Biochemist: This site asks a binder to cover a helical surface where leucines lie among charged side chains, burying the greasy parts without stranding the charges. The target is a DUF493 domain-containing protein from Alteromonadaceae, possibly just one domain of it, and the binder is a nanobody, numbered sequentially along its chain.

The target sequence is: MENQIEYQFPSEPQAYRFLNTVSHFDCEGLVVKYGQSSRHVKVKYRYAVGEFDGTLSKLDDLARELAGEEVS

The starting nanobody is: QVQLVESGGGSVQAGGSLRLSCAASGNTSSLFGMGWFRQGPGKEREGVASIVRVVSVTYYTDSVKGRFTISQDNAKNTIYLQMNSLKPEDTAMYFCAGEDLDTPPGPGEGAYVYWGRGTQVTVSS

Co-folded model of the target and the binder:
């Protein structure tokens, strides 16, 4: 399965921290880059079919710590 | 404000092990990450290992991978560095450092604004 999510952060330093930390996640197909602005970060990754997506849980925890929100 | 206090340093023969501890106190909710840096005689300070607290993501410099392990106990606001298979070139003053949530990151050590006084590790052959 492939997942693609964009997060928005209140500041450039928090977006950088998110991007830098996520770049060290141990998951398949990881692509992390700035999105529509320097306060947005896009994340793409794969996870095994039929398995719990633990990467999404980690992304959400990290985003919450940095006061970020998923863009919808 | 955050205070960092290292312990566990000492002297050991090559091949031996040591475990360093760093306890954080004060406004520890402001910490995004913590890490270990070291400075050997006549050398510049270098990063050794670090951890992002909320997700337990760890980083290691190449020279210590497979030998050193950083870990955390968030209930005690403490990180550890388990150092195995120690070599004479690991001899250094080891510093605990903390990255503040609100401080803009910079190059190298730039995001780390809290520093302990250091603990000496000496590895003899």
């Amino acid at each position: 399965m492939e997942n693609q999510i964009e997060y928005q952060f209140p500041s450039e330093p928090q977006a950088y921290r998110f991007l830098n930390t996520v770049s060290h996640f141990d998951c398949e197909g990881l692509v992390v880059k700035y999105g529509q602005s320097s306060r947005h970060v896009k994340v793409k990754y794969r996870y095994a079919v039929g398995e719990f997506d633990g990467t999404l849980s980690k992304l959400d925890d990290l985003a919450r710590e940095l006061a970020g929100e998923e863009v919808s | 404000q955050v205070q960092l206090v290292e312990s566990g340093g000492g002297s050991v023969q090559a091949g031996g092990s040591l475990r360093l501890s760093c306890a954080a106190s004060g406004n520890t909710s402001s910490l995004f990450g913590m890490g270990w840096f070291r400075q050997g005689p006549g050398k510049e300070r270098e990063g050794v290992a670090s951890i992002v607290r909320v997700v337990s993501v760890t980083y290691y410099t190449d020279s210590v991978k497979g030998r050193f392990t950083i870990s955390q106990d968030n209930a005690k606001n403490t990180i550890y560095l388990q150092m195995n298979s120690l070599k004479p070139e690991d001899t250094a003053m080891y510093f605990c450092a903390g990255e503040d949530l609100d401080t803009p990151p910079g190059p190298g050590e730039g995001a780390y604004v809290y520093w302990g006084r250091g603990t000496q590790v000496t590895v003899s052959s």

Structural biologist: Every structure here is predicted, and every outcome is a computed assessment of the modelled interface rather than a measurement. Each design is made from, and compared with, the best so far, which we call the reference.

Biochemist: Take D to E at position 100 with P to I at position 105, in the binder's CDR3. D100 makes a backbone hydrogen bond to target R17, and P105 rests against target P13, Y16 and R17. Does the pair strengthen or weaken the complex?

Structural biologist: It weakens the predicted complex. E100 only grazes R17, I105 hardly reaches P13, and binder P104 loses P13 too. Proline's ring may help shape this loop, though either edit could be responsible.

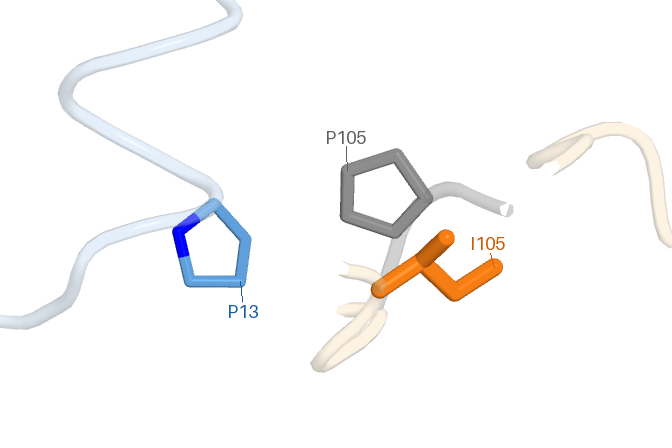
P to I at position 105 near target P13, with the old binder laid onto the new pose, the old side chain gray, the new one orange and the target blue. Here and below, any dashes link polar atoms that lie close in one sampled model; the text counts only contacts that most of the models share.

Biochemist: Binder L101, also in CDR3, has a backbone hydrogen bond to target R17. How would you characterise L to W at position 101?

Structural biologist: Greatly impaired binding, by prediction. The nanobody has no reliable placement, so there are no new contacts to read. The indole may be too bulky here.

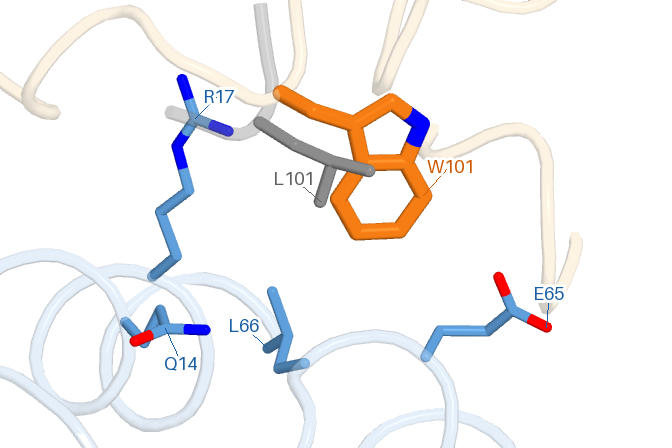
L to W at position 101, with target Q14, R17, E65 and L66.

Biochemist: In CDR2, V52 touches target T21, while V54 lies against target D61, L62 and E65. Do V to A at position 52 and V to I at position 54 make a better binder?

Structural biologist: No, a much worse one is expected, and its pose is uncertain. Shrinking one valine while enlarging the other may spoil the fit against the helices.

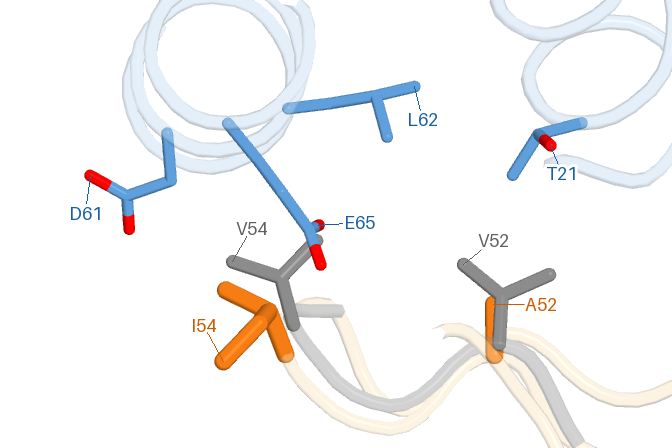
V to A at position 52 and V to I at position 54, with target T21, D61, L62 and E65.

Biochemist: Return to binder L101 and its backbone bond to target R17. Is the design with L to I at position 101 predicted to bind more strongly?

Structural biologist: Yes, it is, and it becomes the reference. I101 keeps that bond and adds packing against target E65 and L66. Isoleucine branches nearer the backbone, which probably presents the same amount of hydrocarbon in a better-fitting shape.

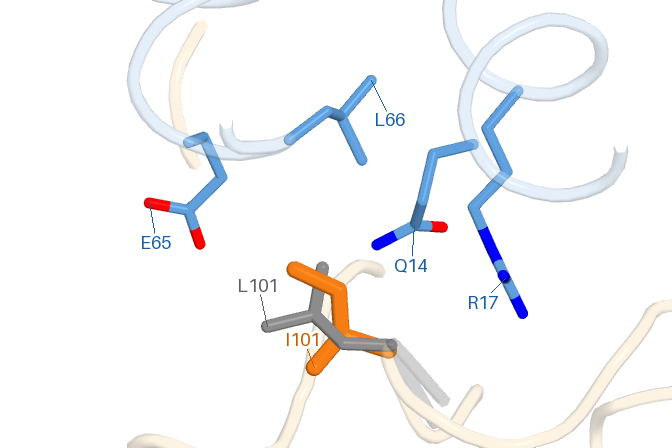
L to I at position 101, with target Q14, R17, E65 and L66.

Biochemist: Binder I101 now meets target R17, E65 and L66, and binder P105 covers target P13, Y16 and R17. Can I to V at position 101 with P to L at position 105 be regarded as beneficial?

Structural biologist: No, the pair is computed to be strongly detrimental. V101 retains only the backbone bond, L105 keeps P13 and Y16 but misses R17, and binder P104 leaves P13. Valine seems too short to reach L66, and losing the proline may add to the cost.

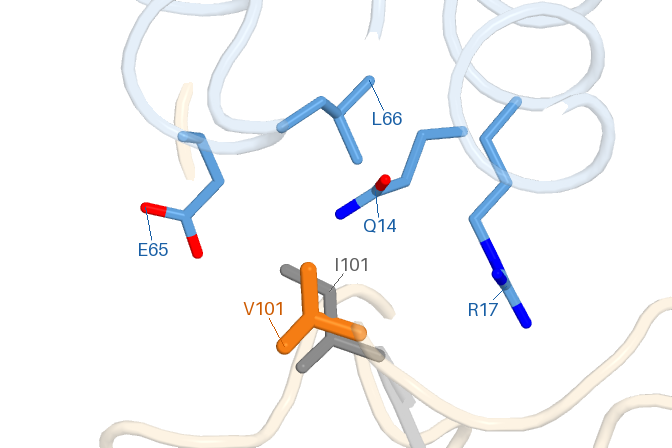
I to V at position 101, with target Q14, R17, E65 and L66.

Biochemist: Binder V54 contacts target D61, L62 and E65, and E99 in CDR3 forms a salt bridge with target R17. Quick question: do V to I at position 54 and E to N at position 99 help?

Structural biologist: No, modelled binding is worse. I54 keeps the same neighbours and binder V55 gains target F25, but N99 scarcely meets R17. Binder I101 also loses its R17 bond and E65 contact, and binder P104 loses target P13. Without the carboxylate, the arginine may be less well positioned for the rest of CDR3.

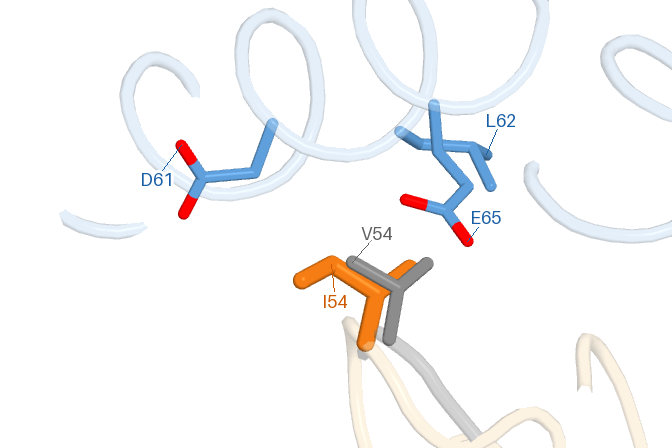
V to I at position 54, with target D61, L62 and E65.

Biochemist: Consider S to G at position 29 and T to V at position 103. S29, in CDR1, has no lasting target contact, while T103, in CDR3, makes a backbone hydrogen bond to target R17. Is the complex strengthened or weakened?

Structural biologist: Strengthened, in the prediction, so both edits join I101 in the reference. G29 still lacks a steady partner and V103 keeps the bond. Their contacts don't explain the gain, and neither edit can be credited alone.

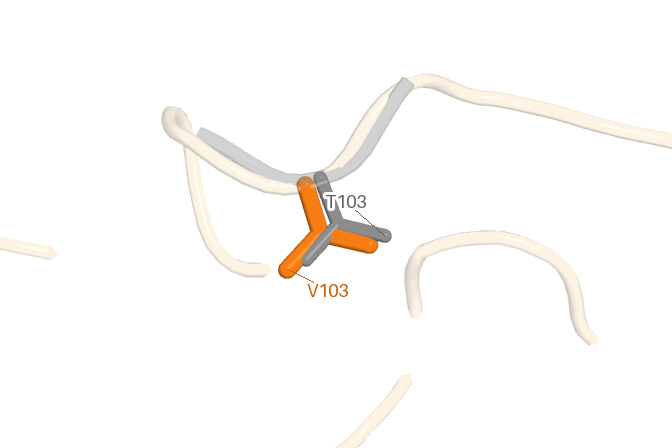
T to V at position 103, with no target residue close enough to draw.

Biochemist: F32 in CDR1 sits against target R17, L62 and L66, and binder P105 against target P13, Y16 and R17. Characterise F to D at position 32 with P to A at position 105.

Structural biologist: Predicted binding is severely impaired, with no dependable pose. A carboxylate is probably a poor substitute for an aromatic ring beside leucines, and alanine lacks proline's backbone restraint.

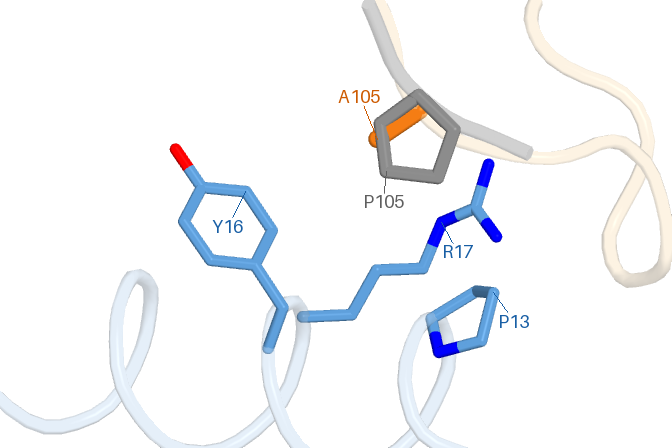
P to A at position 105, laid onto the earlier design's pose, with target P13, Y16 and R17.

Biochemist: Y59 in CDR2 leans on target H24. Does Y to V at position 59 make a better binder?

Structural biologist: No, it is predicted to be about the same, so Y59 stays. V59 still touches H24, although binder I101 loses a backbone hydrogen bond it has to target Q14 in the reference. The aromatic ring appears dispensable.

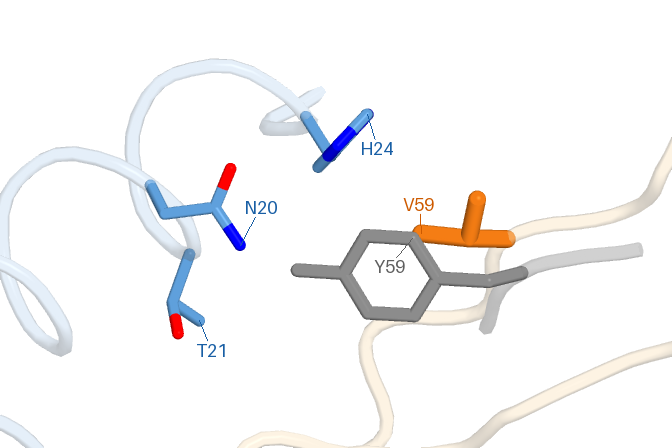
Y to V at position 59, with target N20, T21 and H24.

Biochemist: Binder I101 has backbone bonds to target Q14 and R17 and nestles against E65 and L66; binder P104 touches target P13. With I to W at position 101 and P to L at position 104, is predicted binding stronger?

Structural biologist: No, it is predicted to be far weaker, and the docking is unresolved. Tryptophan alone was already damaging here, so it may suffice to explain this; the effect of L104 is unknown.

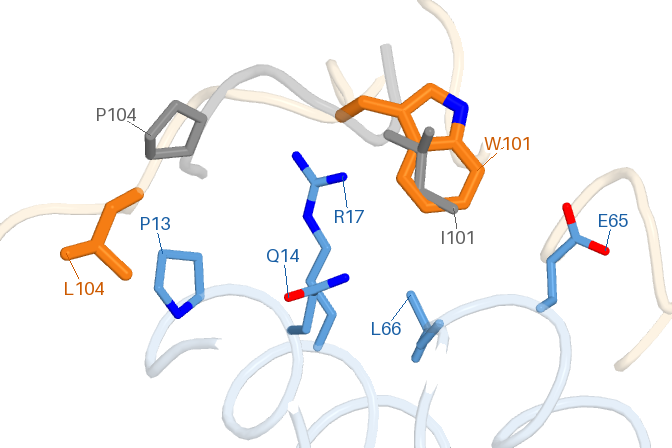
I to W at position 101 and P to L at position 104, with target P13, Q14, R17, E65 and L66.

Biochemist: Back at binder Y59, against target H24, is Y to E at position 59 beneficial?

Structural biologist: No, it is essentially inconsequential in the model, and the reference stands. E59 also contacts H24. With aromatic, branched and acidic side chains faring alike, this position seems permissive.

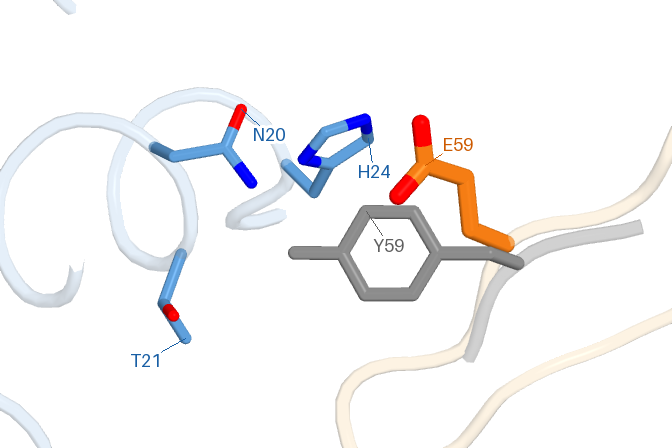
Y to E at position 59, with target N20, T21 and H24.

Biochemist: Binder V52 meets target T21, and binder V54 meets target D61, L62 and E65. Briefly, does binding go up with V to P at position 52 and V to A at position 54?

Structural biologist: No, computed binding drops sharply, and no trustworthy pose emerges. Proline may distort the CDR2 backbone, while alanine offers less surface to L62.

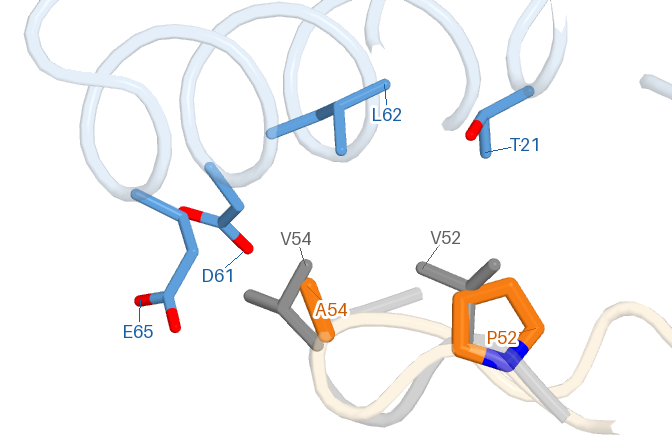
V to P at position 52 and V to A at position 54, laid onto the earlier design's pose, with target T21, D61, L62 and E65.

Biochemist: In CDR1, L31 just brushes target E65, and F32 covers target R17, L62 and L66. Do L to I at position 31 and F to L at position 32 strengthen or weaken the complex?

Structural biologist: They greatly weaken the modelled complex, leaving its arrangement uncertain. Leucine is still hydrophobic, so phenylalanine's size and flat face may matter, although I31 could contribute.

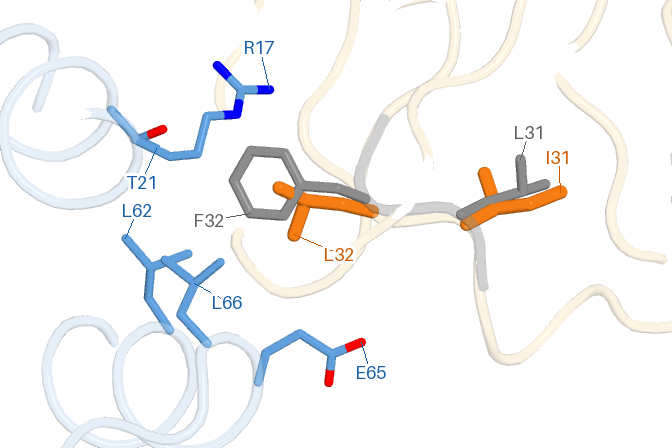
L to I at position 31 and F to L at position 32, with target R17, T21, L62, E65 and L66.

Biochemist: Neither G106 nor E109 in CDR3 consistently touches the target. What is the outcome of G to R at position 106 with E to P at position 109?

Structural biologist: Heavily impaired binding is predicted. The new residues make no steady contact either, yet backbone bonds disappear from binder D100 to target R17 and from binder I101 to target Q14. Removing a glycine and adding a proline both restrict the backbone, plausibly reshaping the loop.

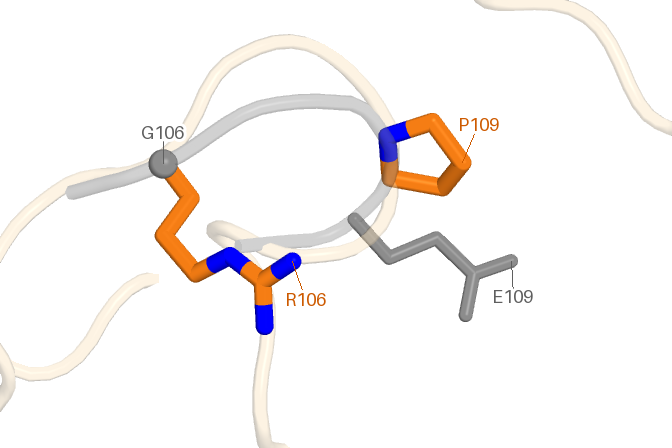
G to R at position 106 and E to P at position 109, with no target residue close enough to draw.

Biochemist: Binder V54 lies on target D61, L62 and E65, and binder P104 on target P13. Do V to L at position 54 and P to A at position 104 give a better binder?

Structural biologist: No, a worse one is expected. A104 keeps P13 and binder Y59 gains a hydrogen bond to target N20, but L54 holds only D61 and E65, and binder V55 also loses L62. Poorer coverage of that leucine is a likely cost.

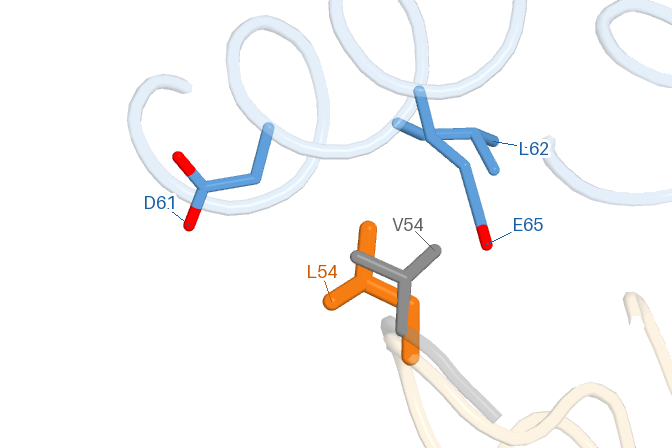
V to L at position 54, with target D61, L62 and E65.

Biochemist: Binder Y59 touches target H24, while binder I101 engages target Q14, R17, E65 and L66. Is the design with Y to L at position 59 and I to Y at position 101 predicted to bind more strongly?

Structural biologist: No, the prediction is much weaker binding. L59 keeps H24, and Y101 adds a hydrogen bond to E65 but loses Q14. Binder V54 leaves target D61, and binder P104 and P105 leave target P13. Since position 59 tolerates other edits, I suspect the large ring at 101 displaces the loop.

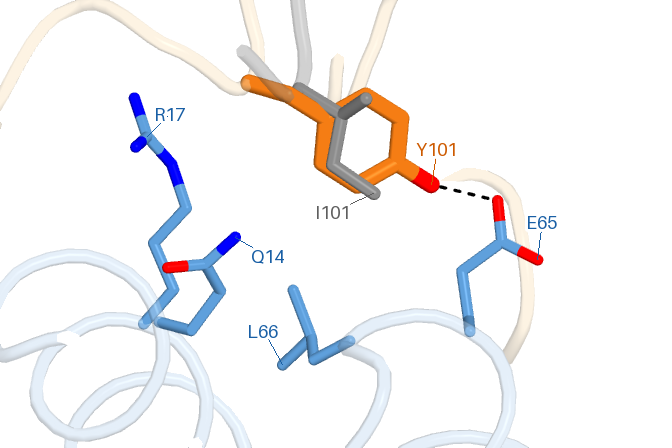
I to Y at position 101, with target Q14, R17, E65 and L66.

Biochemist: S30 in CDR1 and D102 in CDR3 have no persistent target contacts. Can S to V at position 30 with D to N at position 102 be regarded as beneficial?

Structural biologist: Yes, the pair benefits predicted binding and enters the reference. Neither new residue settles against the target, so contacts don't explain it. Removing a negative charge might suit a site containing target D61 and E65, but that is conjecture.

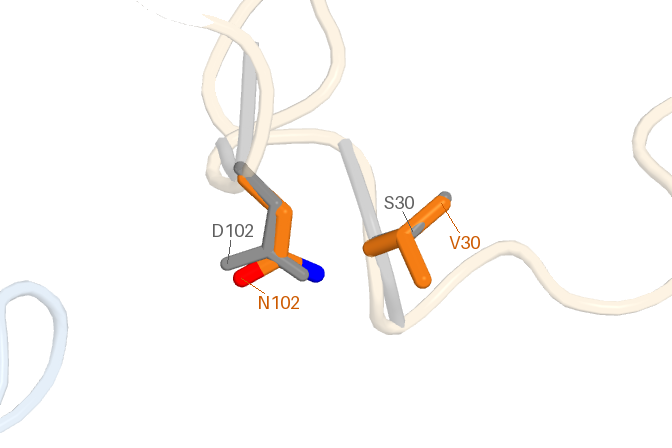
S to V at position 30 and D to N at position 102, with no target residue close enough to draw.

Biochemist: Which design is best overall?

Structural biologist: The one carrying G29, V30, I101, N102 and V103. It is predicted to bind far better than the start, with a confidently modelled interface.

Its sequence is: QVQLVESGGGSVQAGGSLRLSCAASGNTGVLFGMGWFRQGPGKEREGVASIVRVVSVTYYTDSVKGRFTISQDNAKNTIYLQMNSLKPEDTAMYFCAGEDINVPPGPGEGAYVYWGRGTQVTVSS

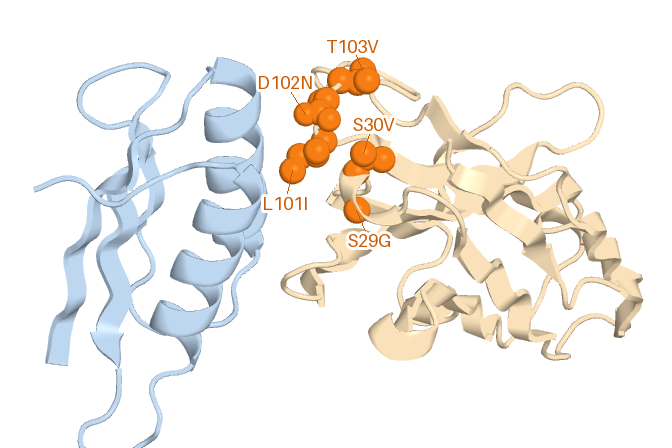
The whole final complex, with the target pale blue, the binder pale orange and side chains that differ from the start as orange spheres.

Biochemist: So what does this target want from a binder?

Structural biologist: The predictions favor a CDR3 fitted around target R17, with a salt bridge from E99 and backbone hydrogen bonds from positions 100, 101 and 103. At binder position 101 they favor isoleucine, which reaches target E65 and L66 and is the only gain traced to a single edit.

They also favor keeping the binder's aromatic F32 against target R17, L62, E65 and L66, its compact V52 and V54 against the helices, and its prolines at 104 and 105 against target P13, though that evidence comes from paired edits. Binder V55 and V57 extend the packing to target F25 but are untested. Position 59 is tolerant, and residues without direct contacts can matter in either direction.

The binder edits to avoid, on these predictions, are large aromatics at 101 and, less certainly, shortening I101, neutralising E99, replacing F32 or those prolines, resizing V52 or V54, and constraining the backbone around 106 and 109.